Q: The target is the chaperone NapD from Cereibacter: MREPEAHISSAILRVRPGEEAAVVRRVMAVPGCEVAAAGEGRLVVLIETESRGATGAALTELTLLEGVHSACMVYEQVEALKTLGEKA

The starting design is this nanobody: QVQLVESGGGLVQAGGSLRLSCAASGFSLKFAYTHWYRQAPGKEREWVAAITPIKGTTHYADSVKGRFTISRDNAKNTVYLQMNSLKPEDTAVYYCNVNAIDRGGLGQSYWGQGTQVTVSS

Predicted complex (target, then binder):
């Protein structure tokens, strides 16, 4: 029996300044990824997956994109139905 | 400036239906993990339902499965909670909660002020 989970993460991608638009398009092609902000050689990427393994795979794919210098996860939220709690 | 405004609450007889709305401004709900919570007087706040940002995957507390449906309209930047087959036990203030990513990539939590649902027997 499988617990429902949502894996929500964010990563900061470092890209060559001036290449943000091209890298945004490449990120948007990665399943489960969206660009929430871009500028000054950085992209803030939102990652939604079904598992920690899939999150790791997405991060690896992001680091391999043309124009990406680095990708660093800076936030992660993992929620299971039975462990959802109140947060302020 | 981020704001969340709940609406659609009211008084309804048991077995009835209501649709709650959570309208967001100041950011896009497409990038946010949105939840509905509820709190009855003297009780702890209880999680009810959630919708994920990118895929729109939905999750429900056992107490509302099959009766409540969460959905999102990205064009109106609004999340809904359709509540069917309402019971007196569903009486509570309903809050929407949004976990959104800031410019630094960190999660920030925002709450609306709530909308009252009262289910009479």

How does it sit on the target?

A: Mostly against NapD's strands. In CDR1, Lys30 forms a salt bridge with target Glu34, Phe31 lies beside it, and Tyr33 reaches target Ile8 and Glu79. In CDR2, Pro53 and Ile54 cover target Leu46, while Thr52 and the loop's backbone hydrogen-bond to target Glu48. In CDR3, Ile101 and Gly105 meet target Ser10. Numbering is sequential along each chain, not by an antibody scheme. However plausible they seem, all structures and binding effects here are computed, not measured.

Q: What do Tyr33Leu and Gly107Pro do to the nanobody?

A: Tyr33 rests on target Ala6, Ile8 and Glu79, and Gly107 grazes target Tyr75. By the model, the variant is about as likely to bind as the start, which remains our reference for comparison. Leu33 meets target Ile8 and Leu81, and Pro107 rests on target Tyr75, but binder Ile101 loses that ring. Gains and losses may cancel.

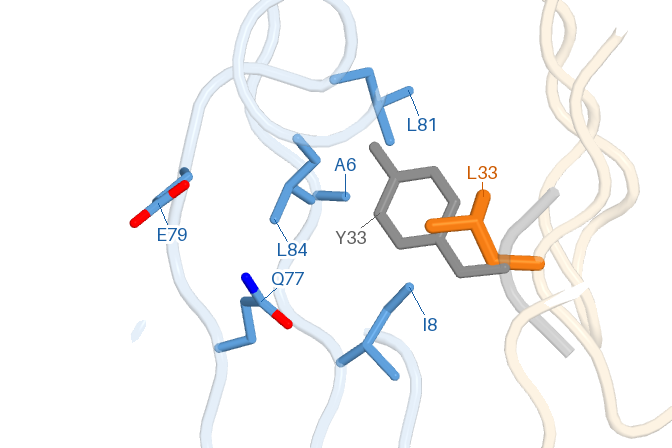
Tyr33Leu near target Ile8, Glu79 and Leu81, with the old side chain gray, the new one orange and target residues blue. Dashes in these pictures mark polar contacts in a single prediction; a bond that most other predictions lack is treated as absent in the text.

Q: And Phe31Trp, Ile101Pro and Gly107Lys?

A: Phe31 contacts target Glu34, Val35 and Leu46; Ile101 contacts target Ser10, Leu46 and Tyr75, which Gly107 skims. This variant is superior by the score and becomes the reference. Trp31 sits on target Ala36, Pro101 on target Val44 and Leu46, and Lys107 on target Tyr75. Binder Leu106 gains target Val74, though Lys30 loses its salt bridge. Proline may stiffen CDR3 against this nonpolar surface, but its effect is not isolated.

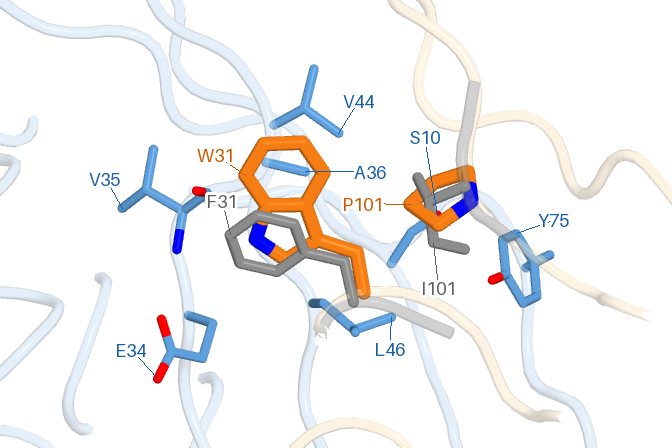
Ile101Pro and Phe31Trp beside target Ala36, Val44 and Leu46.

Q: What about His59Thr with Pro101Gln?

A: His59 leans on target Leu81, and Pro101 on target Val44 and Leu46. The pair is expected to reduce affinity greatly. No reliable bound arrangement emerges, so it is only an inference that polar glutamine suits that hydrophobic patch poorly.

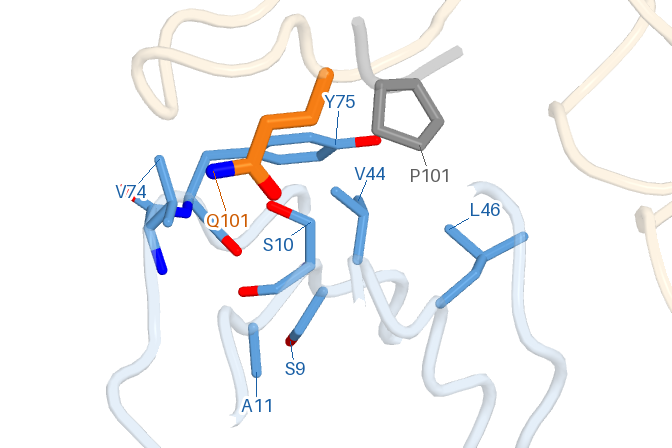
Pro101Gln, laid onto the reference pose, near target Ser10, Val44 and Leu46.

Q: How does Tyr33Leu fare alongside Lys55Phe?

A: Tyr33 touches target Ala6, Ile8, Gln77 and Glu79; Lys55 contacts target Glu48 and pairs with Glu50. The model finds the variant more likely to bind, making it the reference. Leu33 retains target Gln77 and Glu79. Phe55 gives up the salt bridge, keeps the backbone hydrogen bond to target Glu48 and covers target Gly32, where the lack of a side chain leaves room for a ring. Since Tyr33Leu brings no net gain in its earlier pairing, Phe55 may be the contributor, though the backgrounds differ.

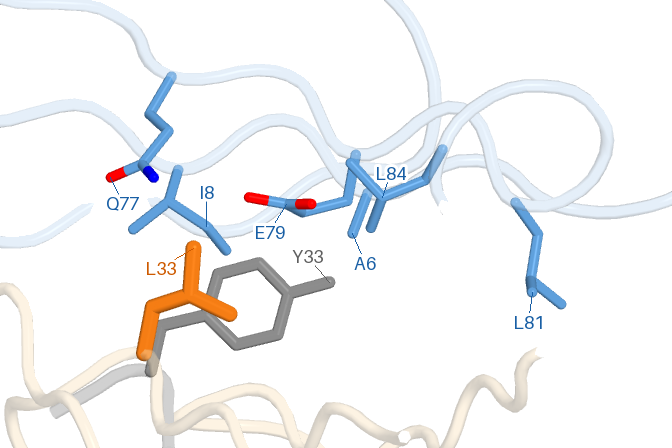
Tyr33Leu beside target Ile8, Gln77 and Glu79.

Q: What follows from His59Trp, Asn99Thr and Arg103Phe?

A: Asn99 rests on target Gln77, while His59 brushes target Pro4 and Ala6, and Arg103 target Val44. Expected affinity is about unchanged, so the reference stays. Trp59 spreads over target Glu5, Ala6, Glu79 and Leu84, and Phe103 reaches target Ala37, but Thr99 nearly leaves Gln77. Broader contact need not mean a better design.

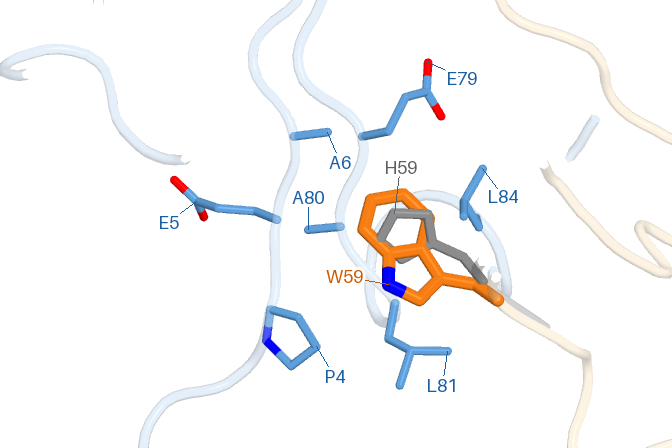
His59Trp among target Glu5, Ala6, Glu79 and Leu84.

Q: And Trp31Tyr, Pro53Ala and Asn99Ile?

A: Trp31 lies on target Ala36 and Leu46, Pro53 on target Ile8 and Leu46, and Asn99 on target Gln77. By the score, the result is far inferior. Tyr31 adds a hydrogen bond to the backbone of target Val35, but Ala53 and Ile99 hardly reach NapD. Losing proline's packing and rigidity is one plausible cause.

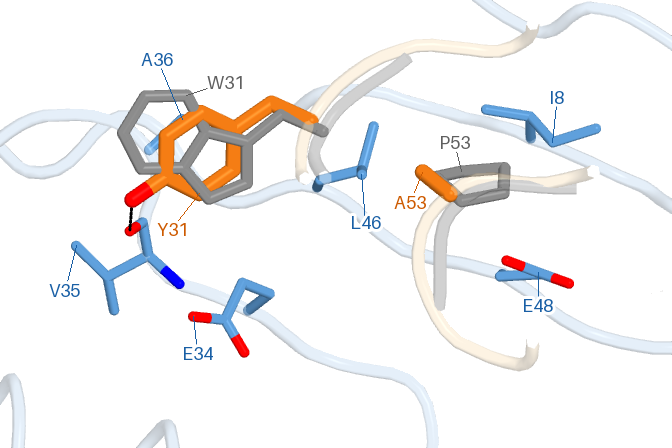
Trp31Tyr and Pro53Ala near target Ile8, Val35 and Leu46.

Q: What happens with Arg103Lys and Gly104Asp?

A: Both old residues make only glancing contact, Arg103 with target Val44 and Gly104 with target Ile12 and Val74. The variant is roughly level by the score and is not kept. Asp104 forms a salt bridge with target Arg42, and Lys103 stays peripheral. The bridge may only repay the cost of taking those charges from water.

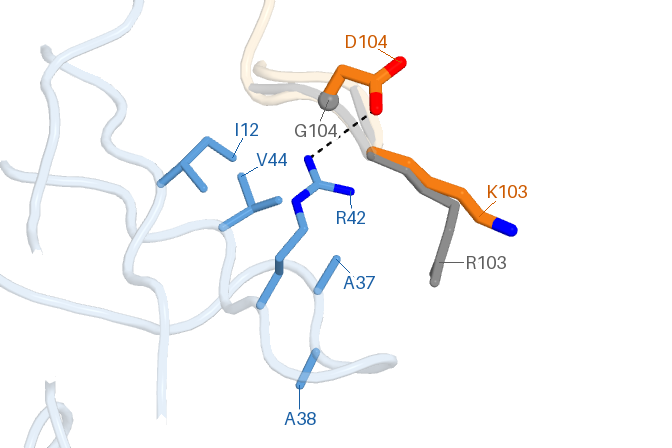
Gly104Asp and Arg103Lys beside target Ile12, Arg42 and Val44.

Q: How about Pro53Tyr, Ile54His and Lys107Val?

A: Pro53 covers target Ile8 and Leu46; Ile54 spans target Gly32, Cys33, Glu34, Leu46 and Glu48; Lys107 lies along target Tyr75. Binding is far less likely, by the model, which cannot place the variant with confidence. Two aromatic rings may crowd the closely fitted CDR2.

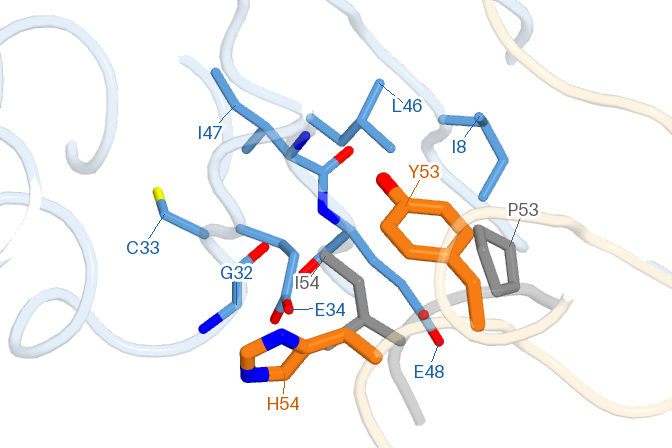
Ile54His and Pro53Tyr near target Ile8, Leu46 and Glu48.

Q: And Leu33Tyr, Pro101Val and Gly105Asp?

A: Leu33 meets target Gln77 and Glu79, Pro101 now meets target Leu46 and Tyr75, and Gly105's backbone hydrogen-bonds to target Ser10. These replacements are expected to reduce affinity sharply, and they yield no dependable complex. Earlier references accommodate Tyr33, so suspicion falls on CDR3, where proline and glycine may set the loop's shape.

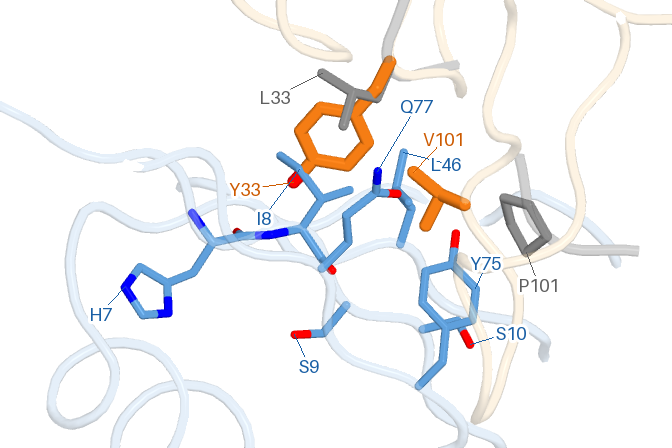
Leu33Tyr and Pro101Val, overlaid on the reference pose, near target Leu46, Tyr75 and Gln77.

Q: What do His35Trp, Thr52His and Pro53Tyr give?

A: His35 hydrogen-bonds to target Glu79 and Thr52 to target Glu48, while Pro53 sits on target Ile8 and Leu46. The variant is greatly inferior by the score, its placement unresolved. Every new side chain is larger, suggesting crowding.

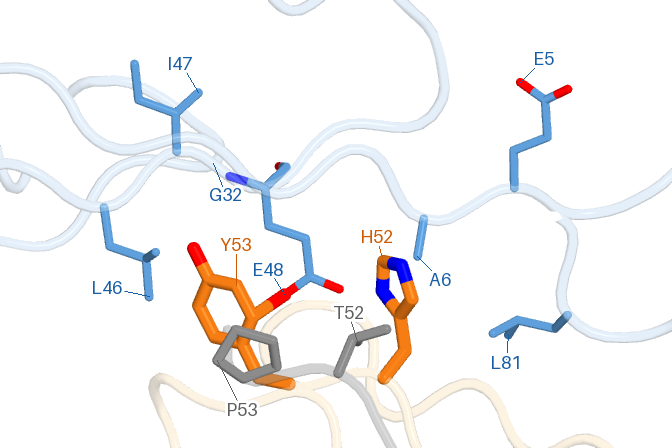
Thr52His and Pro53Tyr beside target Leu46 and Glu48.

Q: What about Trp31Leu, His59Tyr and Ala100Tyr?

A: Trp31 covers target Ala36 and Leu46; His59 just reaches target Pro4 and Ala6, and Ala100 target Tyr75. The set is expected to enhance affinity, and this variant becomes the reference. Leu31 fits against target Glu34, Ala36 and Leu46, Tyr59 settles on target Ala6, and binder Pro101 gains target Ser10. Tyr100 still only skims Tyr75. A closer fit at 31 and 59 may explain the gain, though the credit cannot be divided.

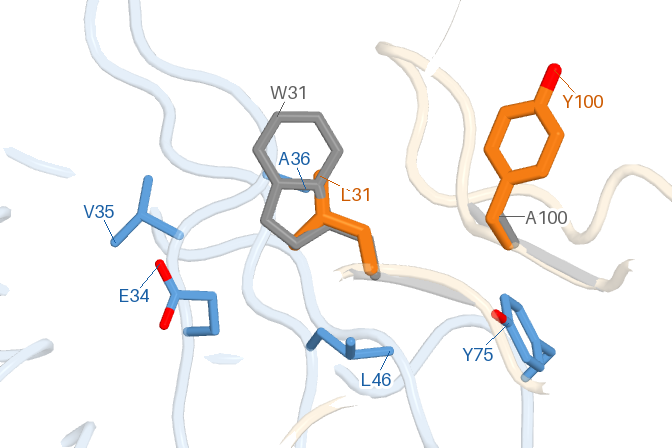
Trp31Leu and Ala100Tyr with target Glu34, Ala36, Leu46 and Tyr75.

Q: And Phe55Arg, Asn99Ser and Tyr100Asp?

A: Phe55 lies over target Gly32 and Glu48, Asn99 contacts target Gln77, and Tyr100 grazes target Tyr75. The model makes binding much less likely and offers no trustworthy contacts. Trading aromatic rings for charges may sacrifice useful packing.

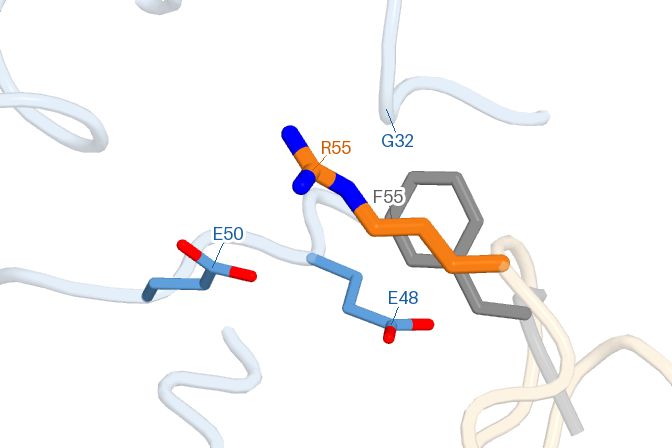
Phe55Arg near target Gly32, Glu48 and Glu50.

Q: How do Lys30Tyr, Ile54Arg and Arg103Met fare?

A: Ile54 nestles between target residues 32 to 34, Leu46 and Glu48. Lys30 lightly touches target Glu34 and Leu46, and Arg103 target Ala37 and Val44. This variant is inferior by the score. Arg54 gains a salt bridge with target Glu34 but loses Cys33 and Leu46, while Tyr30 meets target Glu34 and Met103 target Ala37. These additions apparently fail to replace isoleucine's hydrophobic fit.

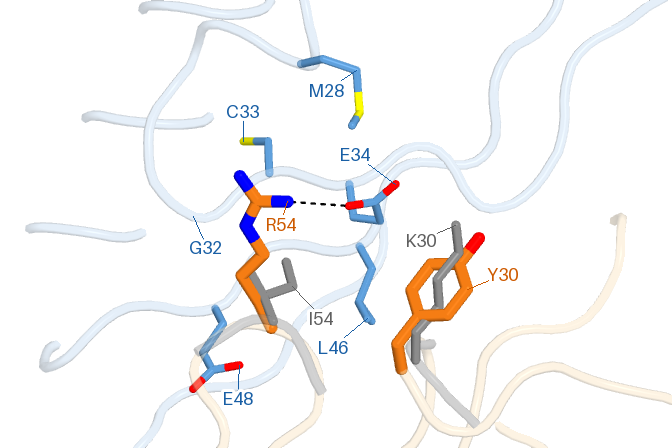
Ile54Arg and Lys30Tyr beside target Cys33, Glu34 and Leu46.

Q: What comes of Pro53Arg, Phe55Asp and Gly104Ala?

A: Pro53 rests on target Ile8 and Leu46, Phe55 on target Gly32 and Glu48, and Gly104 skirts target Ile12, Val44 and Val74. A large reduction in affinity is expected. Without a credible complex, chemistry only suggests why: arginine would face nonpolar residues, and aspartate the like charge of Glu48.

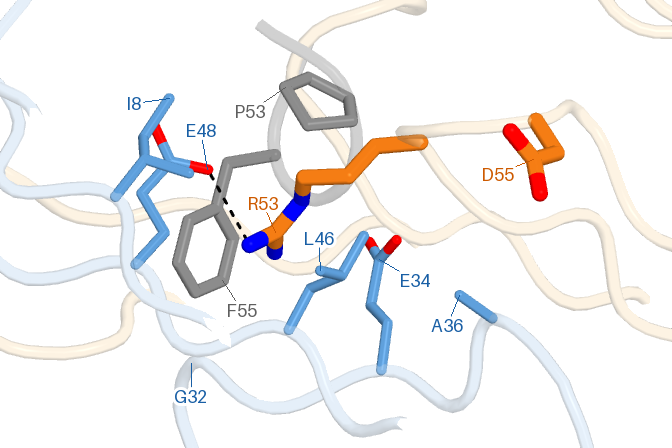
Pro53Arg and Phe55Asp near target Ile8, Leu46 and Glu48.

Q: And Pro53Phe, Tyr59Gln and Gly105Met?

A: Pro53 has the same partners, Tyr59 touches target Ala6, and Gly105 bonds to target Ser10. By the model, this variant is far less likely to bind, and its position is uncertain. Phenylalanine is nonpolar, so any trouble at 53 probably concerns size or backbone shape.

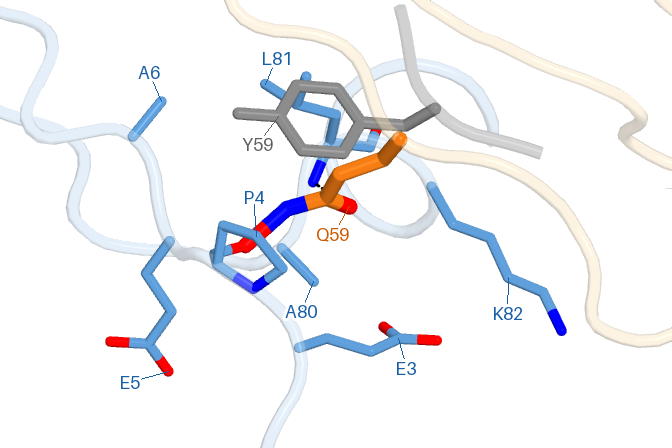
Tyr59Gln beside target Pro4, Ala6 and Leu81.

Q: What about Tyr59Phe with Gly105Lys?

A: Again the old contacts are with target Ala6 and Ser10, respectively. The score rates the pair far inferior. The nanobody shifts: Phe59 moves to target Pro4 and Leu81, Lys105 lacks the backbone hydrogen bond, and binder Leu33, His35 and Thr52 lose contacts, although others form. As position 59 loses only a hydroxyl, the long side chain at 105 seems the likelier cause.

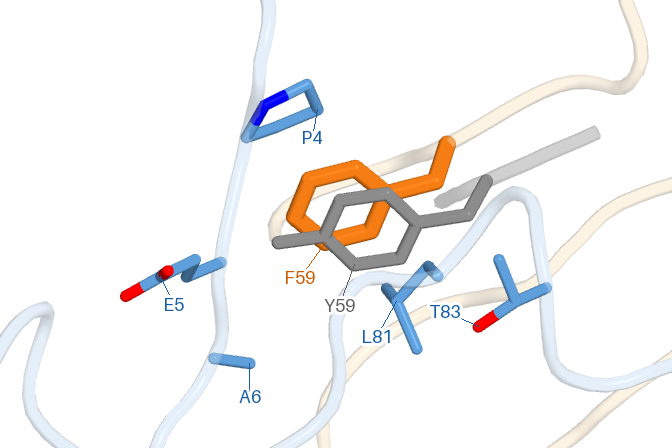
Tyr59Phe near target Pro4, Ala6 and Leu81.

Q: How about Pro53His, Phe55Arg and Gly105Met?

A: Pro53 engages target Ile8 and Leu46, Phe55 target Gly32 and Glu48, and Gly105 target Ser10. The combination is expected to reduce affinity severely. No convincing arrangement is found, perhaps because CDR2 and CDR3 are disturbed together.

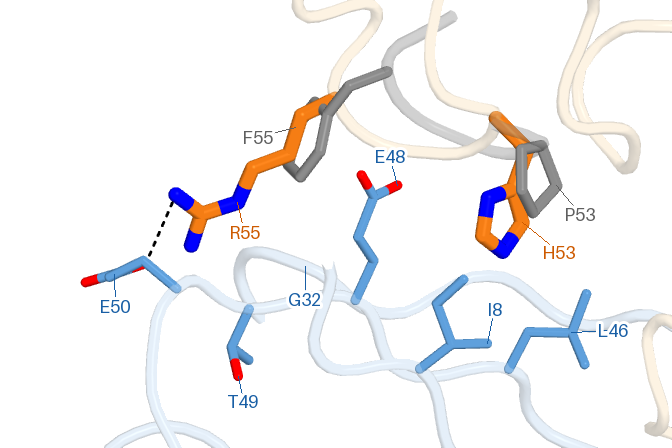
Phe55Arg and Pro53His with target Ile8, Gly32, Leu46 and Glu48.

Q: And Phe55Lys, Tyr100Arg and Gly104Pro?

A: Phe55 covers target Gly32 and Glu48; Tyr100 brushes target Tyr75, and Gly104 target Ile12, Val44 and Val74. The variant is much less likely to bind, by the model. Lys55 regains the salt bridge with target Glu50, Arg100 finds no stable partner, and Pro104 presses on target Val74 and Tyr75. The nanobody shifts, again losing contacts at Leu33, His35 and Thr52. A reshaped CDR3, the missing ring at 55, or both could be responsible.

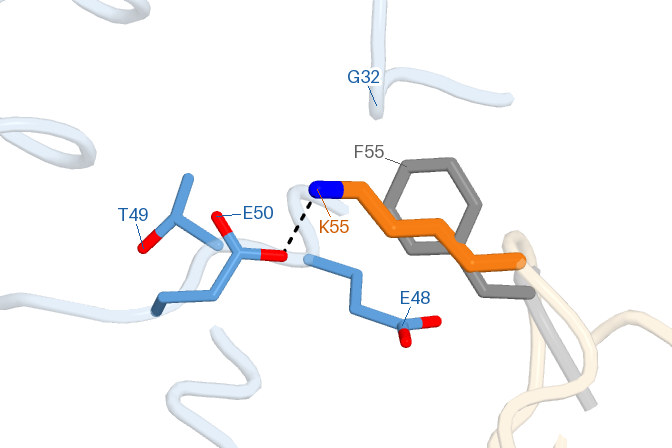
Phe55Lys beside target Gly32, Glu48 and Glu50.

Q: Which design is best overall?

A: The reference carrying Phe31Leu, Tyr33Leu, Lys55Phe, His59Tyr, Ala100Tyr, Ile101Pro and Gly107Lys. It is far superior to the start by the score, and its interface is confidently predicted.

Its sequence is: QVQLVESGGGLVQAGGSLRLSCAASGFSLKLALTHWYRQAPGKEREWVAAITPIFGTTYYADSVKGRFTISRDNAKNTVYLQMNSLKPEDTAVYYCNVNYPDRGGLKQSYWGQGTQVTVSS

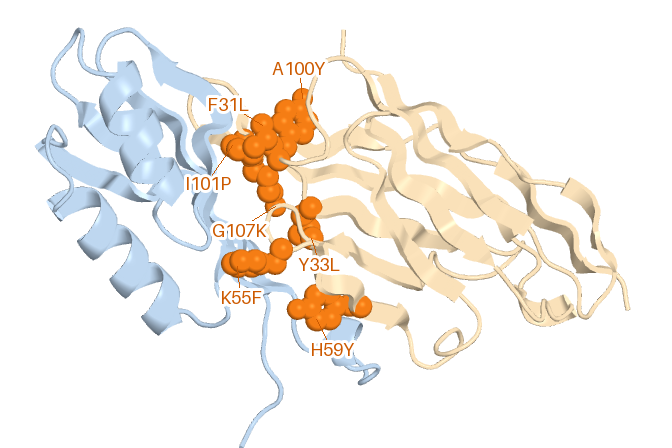
The final complex, with NapD pale blue, the nanobody pale orange and side chains that differ from the start as orange spheres.

Q: What does NapD want from a binder, then?

A: The predictions favor compact, nonpolar packing around target Ile8 and Leu46, supplied by binder Pro53, Ile54, Leu31 and Pro101. They favor an aromatic ring at binder position 55, hydrogen bonds from Thr52 and the CDR2 backbone to target Glu48, and glycine at 105, bonded to target Ser10. Around this core, binder Leu33, His35 and Asn99 meet target Gln77 and Glu79, while Leu106 and Lys107 cover target Val74 and Tyr75. Binder positions 59 and 103 appear more tolerant.

Because the replacements come in groups, individual lessons are inferences. Still, every variant replacing Pro53 or Gly105, or exchanging Phe55 for a charged residue, is predicted to fare far worse. The predictions favor avoiding bulk at those tight proline and glycine sites, and keeping hydrophobic contact rather than trading it for a salt bridge.